The starting design is a 66-residue minibinder that pairs its fifth strand with a strand of its target, the 3-oxoacyl-(acyl-carrier-protein) reductase FabG from the FCB group. The target sequence may be just one domain of the protein.

Target: MGLYAMTKASVIMMTKVIARELGGSSVRCNCICPGLTETRFSRVLLETPELHEHYVNKTPLGRHALPDEIVGLALYLASDASGYVTGAVIPCDGGFSI

Starting binder: DPDIESMRIYLHEDDNGKPYLEIELRKKDGTVIRILFIIDDDGDLIVIIIITDPNGNITIIIILFQ

Backbone model:
């Protein structure tokens, strides 16, 4: 299995493997799974009112995310405040996946 | 970015010749931040952030956009 044949599930598993195998070498590895975020890749969904409304209605926070809202979690995981956090797979999706 | 000493941008190829982007940021304190932008086989963006501090601690953050 090459690095370049990755699926979302394989990236999640790789996060946990890296954390397990390299934690003793002062390496932390965590994964963020954003929900619908205003990026150029999600533009089609955001510009399609029926699909956007369906997403918003299913999401407990009732809106899509701005990129800065994903960045905040990334900054936490980059900082010493998360020094005991490794191997974590964290949805940041306004509650969509629950 | 007042703490950023340098920024370099690299275009790489994976084993299949598929391009991906790397941004390397070096901070004045010796911290190196590497950010990889990869499009997976489904066309979704993967961002990998690798932070190496001057003491050798490594922090990896993977963002799986949908």
């Amino acid at each position: 299995m090459g690095l370049y044949a990755m699926t979302k599930a394989s990236v999640i598993m790789m996060t946990k493997v890296i954390a397990r195998e390299l934690g003793g070498s002062s390496v932390r590895c965590n994964c963020i799974c954003p929900g619908l975020t205003e990026t150029r890749f999600s533009r089609v969904l955001l510009e399609t009112p029926e699909l956007h409304e369906h997403y918003v209605n299913k999401t407990p926070l009732g809106r899509h995310a701005l990129p800065d809202e994903i960045v905040g979690l990334a900054l936490y995981l980059a900082s010493d405040a998360s020094g005991y956090v490794t191997g974590a797979v964290i949805p940041c999706d306004g509650g969509f996946s629950i | 970015d007042p703490d950023i000493e340098s920024m370099r941008i690299y275009l790489h190829e994976d084993d299949n010749g598929k391009p991906y982007l790397e941004i390397e940021l070096r901070k004045k304190d010796g911290t190196v931040i590497r950010i990889l932008f990869i499009i997976d086989d489904d066309g979704d963006l993967i961002v990998i952030i690798i932070i190496t501090d001057p003491n050798g601690n490594i922090t990896i953050i993977i963002i799986l956009f949908q």

Binder I58, I60, I62 and L64 make backbone hydrogen bonds along target S26, R28, N30 and I32, while their side chains pack against target V27, C29, C31 and helix residues V11 and I12. Binder I51, I61, I63 and F65 cover target I32, P34, L77 and A78. Binder I39 and L45 meet target F41, and binder D40 and D44 form salt bridges with target K8. Every structure and binding change here is computed, and none is confirmed by measurement.

## Variant 1: E13V

For E13V, the affinity prediction comes back flat. Binder position 13, on strand 1, has no stable contact with the target as either glutamate or valine, so dropping the charge costs no interaction and adds none. The starting design remains the current lead.

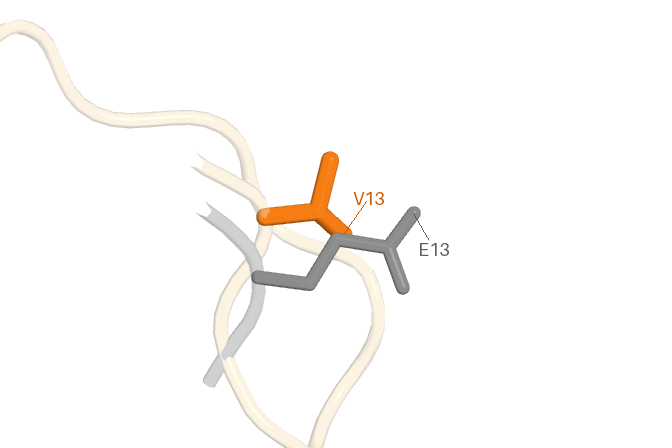
E13V has no target residue near enough to draw; close-ups show the old side chain in gray, the new in orange and target residues in blue. Dashes in these pictures mark polar contacts in a single prediction; the text counts only contacts that most of the models share.

## Variant 2: I60Q/I62E

I60Q/I62E is predicted to reduce affinity sharply. Both binder isoleucines sit in the paired strand, with I60 against target C29 and I62 against target V11 and C31. The variant cannot be placed on the target with confidence, so there are no new contacts to read. Burying an amide and an acid on this nonpolar surface is probably costly, though their effects cannot be separated. Neither edit is kept.

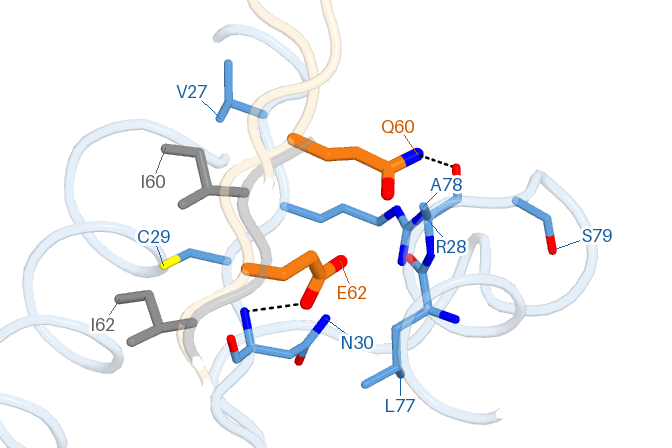
I60Q/I62E, with target residues including V27, R28, C29 and N30.

## Variant 3: D14E

D14E is expected to leave the binder about as able to bind as before. It lengthens an acidic side chain on strand 1, and neither version holds a contact with the target. The current lead stands.

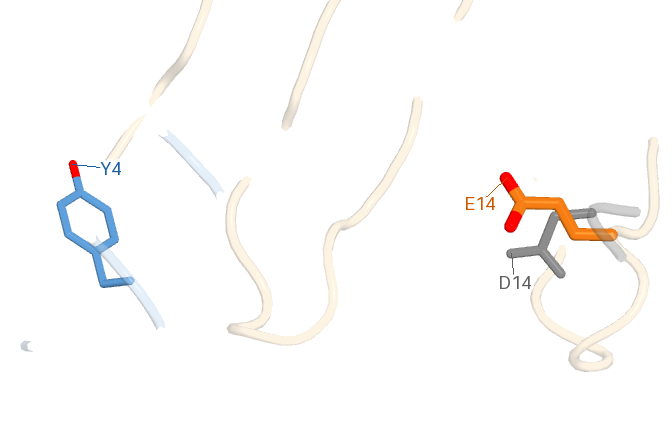
D14E, with target Y4.

## Variant 4: L45F/L64E

With L45F/L64E, predicted binding is diminished. On binder strand 4, F45 loses the contact that leucine makes with target F41. Binder E64 keeps the backbone bond to target I32 and still touches V11, but gives up I12 and C31. The salt bridges from binder D40 and D44 to target K8 also disappear. An acid likely suits the hydrophobic site at 64 poorly, but either edit could be responsible, and both are dropped.

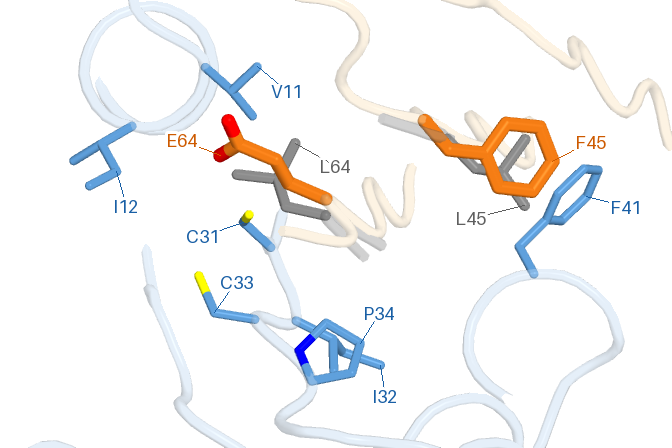
L45F/L64E, with target residues including V11, I12, C31 and F41.

## Variant 5: E13S/I62F

In silico, E13S/I62F improves on the affinity of the current lead. Binder F62 keeps the backbone bonds to target N30 and I32 and the packing on V11 and C31, and it extends to target M14, T15, I18 and C29. Binder F65 also picks up target I70.

The ring appears to fill a space between the target's helix and strand that isoleucine only partly occupies. Binder S13 stays clear of the target, which makes I62F the likelier cause, although it is not tested alone. Both edits carry forward.

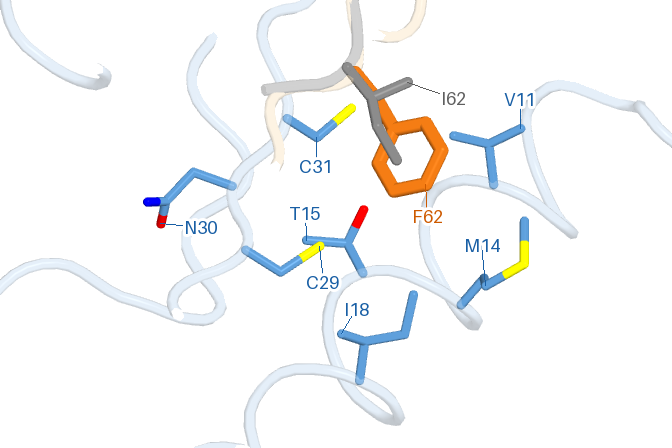
I62F, with target V11, M14, T15, I18, C29, N30 and C31.

## Variant 6: I9R

I9R helps binding in the prediction. Neither isoleucine nor arginine at this strand 1 position keeps in touch with the target, so the contacts do not explain the gain. The edit joins the current lead.

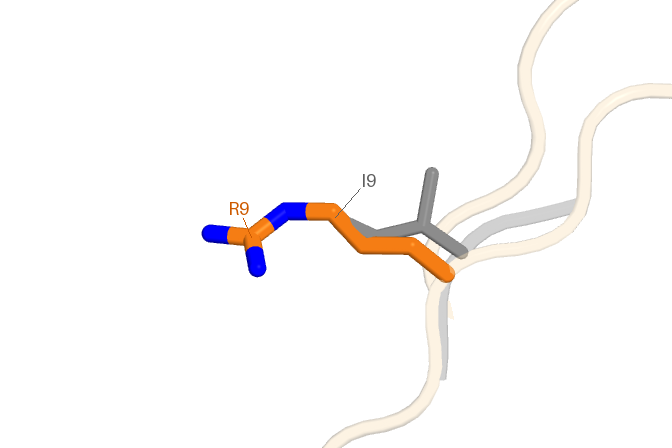
I9R, with no target residue close enough to be drawn.

## Variant 7: N16S/I46T

For N16S/I46T, predicted affinity goes down. Binder loop position 16 is off the interface before and after. Binder I46, on strand 4, rests on target M6, and threonine loses that contact. A smaller, more polar side chain is plausibly a poorer partner for methionine, though N16S may contribute too. The current lead is unchanged.

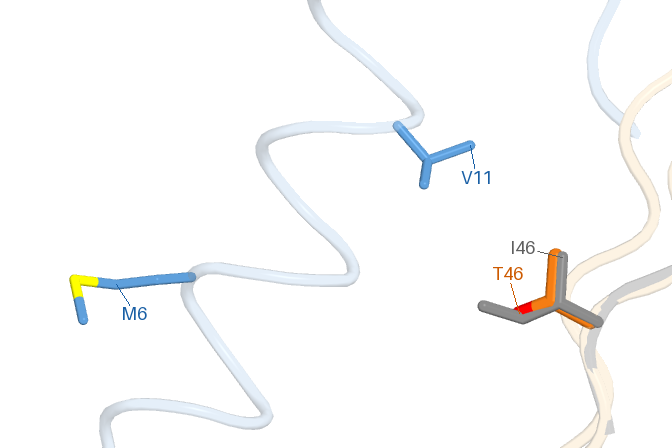
I46T, with target M6 and V11.

## Variant 8: E5D/S6E/I39Y/F62I

E5D/S6E/I39Y/F62I is modelled as lowering affinity. Binder positions 5 and 6 stay away from the target, and Y39 meets target F41 just as isoleucine does. Returning binder 62 to isoleucine gives up target T15, I18 and C29, and binder F65 loses target I70.

Binder D42 and D44 gain contact with target Y4, evidently without making up the difference. The missing ring is the natural suspect, but it is not isolated. None of the edits is kept.

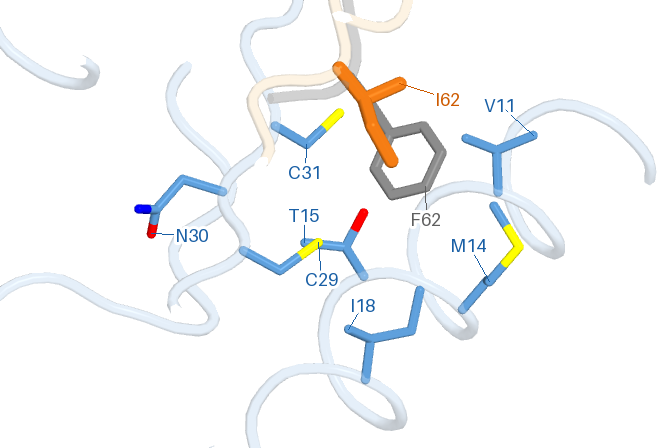
F62I, with target residues including V11, T15, I18, C29 and C31.

## Variant 9: N16R/I58T/T59V/F62I

N16R/I58T/T59V/F62I is expected to leave the binder less able to bind. Binder R16 makes no lasting contact, T58 preserves the backbone bonds and the packing on target V27, and V59 settles against target R28, which threonine only grazes.

Binder I62 keeps its backbone bonds, but its side chain now packs only against target C31, and binder F65 again loses target I70. That strengthens the case for phenylalanine at 62 without clearing the other edits. The current lead stays.

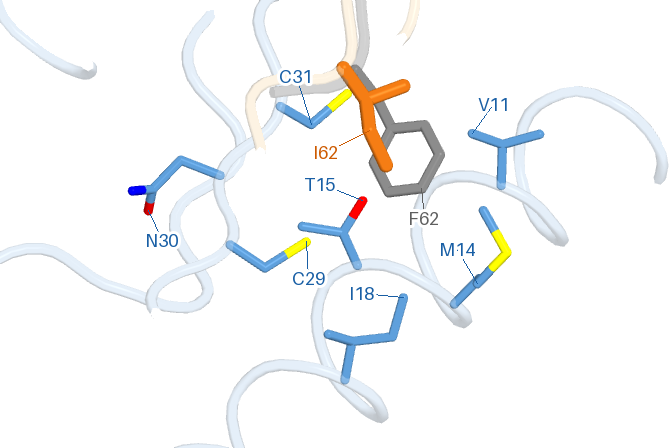
F62I in this variant, with target residues including V11, T15, I18, C29 and C31.

## Variant 10: D1L

With D1L, computed binding is essentially unaffected. The binder's N-terminal residue does not engage the target as either aspartate or leucine, so the added hydrophobic group has no partner there. It is not adopted at this step.

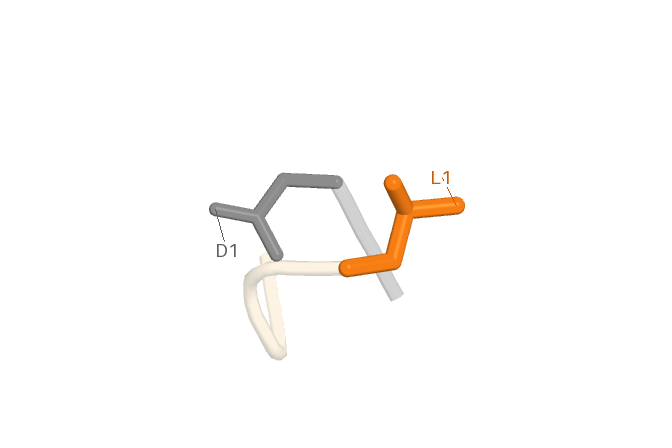
D1L, with no target residue within drawing range.

## Variant 11: I58W/I61M

In silico, the affinity of I58W/I61M falls below the current lead's. Binder W58 keeps the backbone bonds to target S26 and R28 and the packing on V27, gaining no partner for its extra bulk. Binder M61 retains target L77 and A78 but trades I32 for A74. Branched isoleucine may fit against the target strand better than flexible methionine, though the tryptophan could also be a burden. Both edits are discarded.

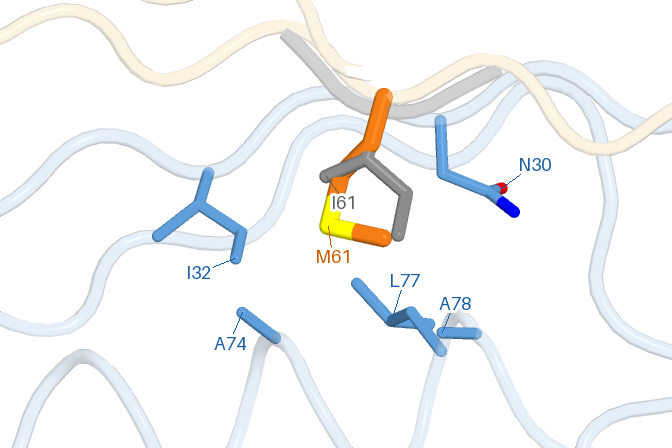
I61M, with target N30, I32, A74, L77 and A78.

## Variant 12: F62I/L64P

F62I/L64P is predicted to hurt binding severely. Proline has no backbone NH and fits poorly in a paired strand. Binder P64 loses the backbone bond to target I32 and the packing on I12, while still touching K8, V11 and C31. Binder I62 gives up target T15, I18 and C31.

Binder D40 loses its salt bridge to target K8 and touches M6 instead, binder I46 gains target V11, and binder F65 loses target I70. The drop exceeds those of the earlier F62I variants, which suggests that proline adds damage of its own. The current lead holds.

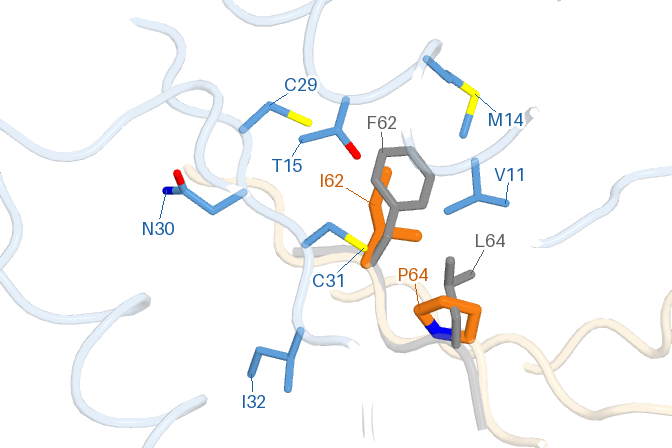
F62I/L64P, with target residues including V11, T15, C29, C31 and I32.

## Variant 13: D40W/I61L

For D40W/I61L, the affinity prediction points down. Binder W40, on strand 3, lies against target T7 but has no charge to pair with K8. Binder L61 keeps target I32 and L77, adds N30 and A74, and loses A78. The lost salt bridge and the shifted packing are both plausible causes. Neither edit goes forward.

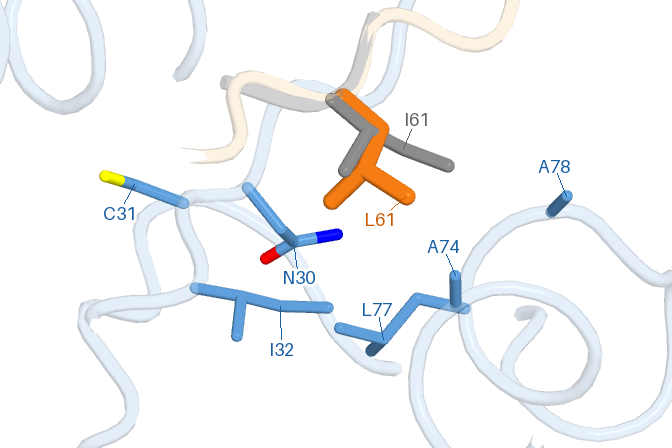
I61L, with target residues including N30, I32, A74, L77 and A78.

## Variant 14: D1L/S13V/L25I/I58F

D1L/S13V/L25I/I58F is predicted to enhance affinity. Binder positions 1, 13 and 25 (the last on strand 2) have no steady role at the interface before or after. Binder F58 makes the same backbone bonds to target S26 and R28 as isoleucine and also packs against V27.

D1L alone and valine at 13 both look neutral in earlier variants, which hints at I58F or L25I, but the unchanged contacts cannot settle it. All four edits enter the current lead.

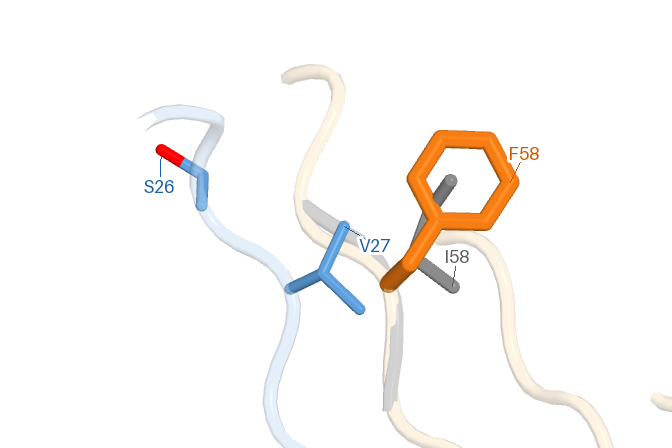
I58F, with target S26 and V27.

## Variant 15: L36M

L36M is expected to leave binding about where it is. This swaps one hydrophobic side chain for another on binder strand 3, and neither stays in contact with the target. The current lead keeps leucine.

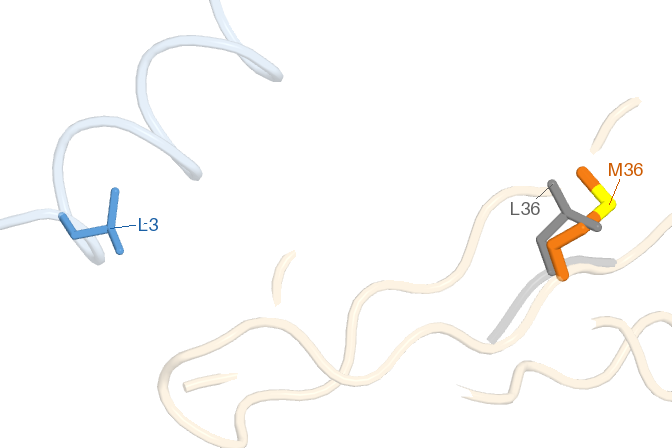
L36M, with target L3.

## Variant 16: L64Y

With L64Y, modelled binding weakens. Binder Y64 keeps the backbone bond to target I32 and the contacts with K8 and V11, but loses I12 and C31 and reaches T7 instead. Binder F62 gains target M14, while binder D40 and D44 both lose their salt bridges to target K8.

This single edit isolates position 64. Tyrosine seems too large for the space leucine fills and appears to disturb the neighbouring charge pairs. Leucine stays.

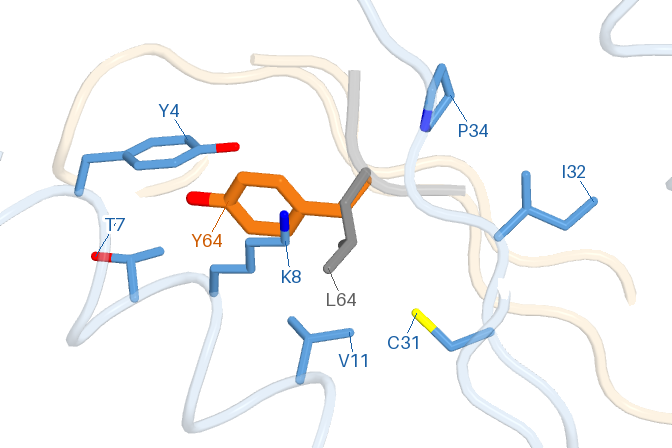
L64Y, with target residues including T7, K8, V11, C31 and I32.

## Variant 17: D42L/I63L

In silico, D42L/I63L has lower affinity than the current lead. Binder D42, in a loop, only brushes target K8, and leucine there makes no stable contact. Binder L63 keeps target I32 but loses P34.

Binder D40 also loses its salt bridge to target K8, binder F65 leaves target I70, and binder Q66 loses its hydrogen bond to the backbone of target P34. Isoleucine's shape at 63 may help seat the binder's tail, while D42 may support the acidic patch. Their effects are not separated, and both edits are dropped.

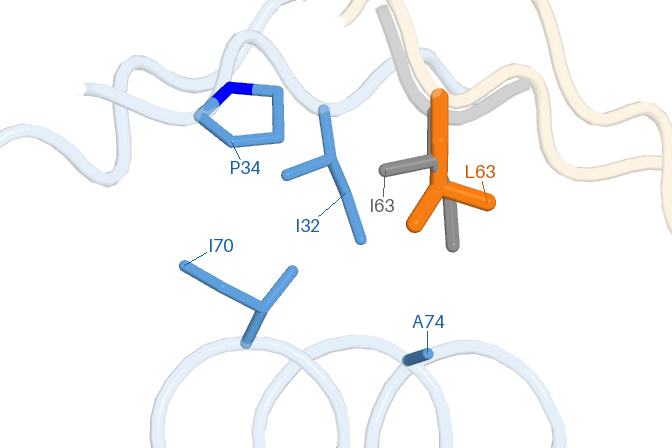
I63L, with target I32, P34, I70 and A74.

## Variant 18: D14V/I48F/T59Q/I60N

D14V/I48F/T59Q/I60N is predicted to hurt binding badly. In the current lead, binder D14 grazes target Y4, and binder T59 grazes target R28, L77 and A78. Binder I48 packs against target M6, and binder I60 against target C29 within the paired strand.

No reliable bound arrangement emerges for the variant. As in variant 2, position 60 turns polar and the pose is lost, so I60N is a reasonable suspect, though the other edits may share the blame. None is kept.

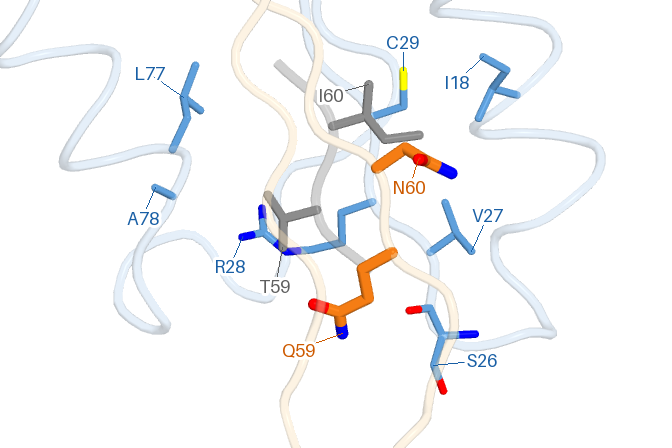
T59Q/I60N laid onto the earlier design's pose, with target residues including V27, R28, C29, L77 and A78.

## The final design and what the target wants

The best design overall is variant 14, which differs from the start by D1L/I9R/E13V/L25I/I58F/I62F. It is predicted to bind far better than the starting design, and its interface is modelled with confidence.

Final binder: LPDIESMRRYLHVDDNGKPYLEIEIRKKDGTVIRILFIIDDDGDLIVIIIITDPNGNFTIIFILFQ

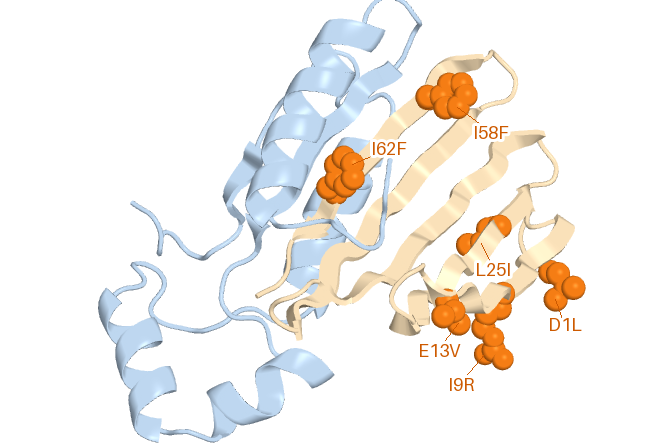
The whole final complex, with the target in pale blue, the binder in pale orange and the side chains that differ from the start as orange spheres.

The predictions favor an unbroken binder strand from 58 to 64, paired with target S26 to I32 and carrying hydrophobic side chains of the appropriate size. Phenylalanine is favored at binder 62, where it reaches from target C29 and C31 across to V11, T15 and I18. Leucine suits binder 64, against target I12 and C31. Isoleucine remains the preferred choice at 60, 61 and 63, although the alternatives appear only alongside other edits. Phenylalanine fits at 58, with its own contribution unproven.

Around that strand, the predictions favor keeping binder D40 and D44 as acidic partners for target K8. They also favor aliphatic side chains at binder 45, against target F41, and at 46 and 48, against target M6, with binder F65 and Q66 seated near target P34. Arginine at binder 9 is favored for reasons the contacts do not reveal, while the single edits at 1, 13, 14 and 36 make little predicted difference.

On this evidence, avoid polar or charged side chains at binder 60 and 62, and glutamate, proline or tyrosine at 64. Be wary, too, of any edit that shrinks the side chain at 62 or pulls the binder's aspartates away from target K8.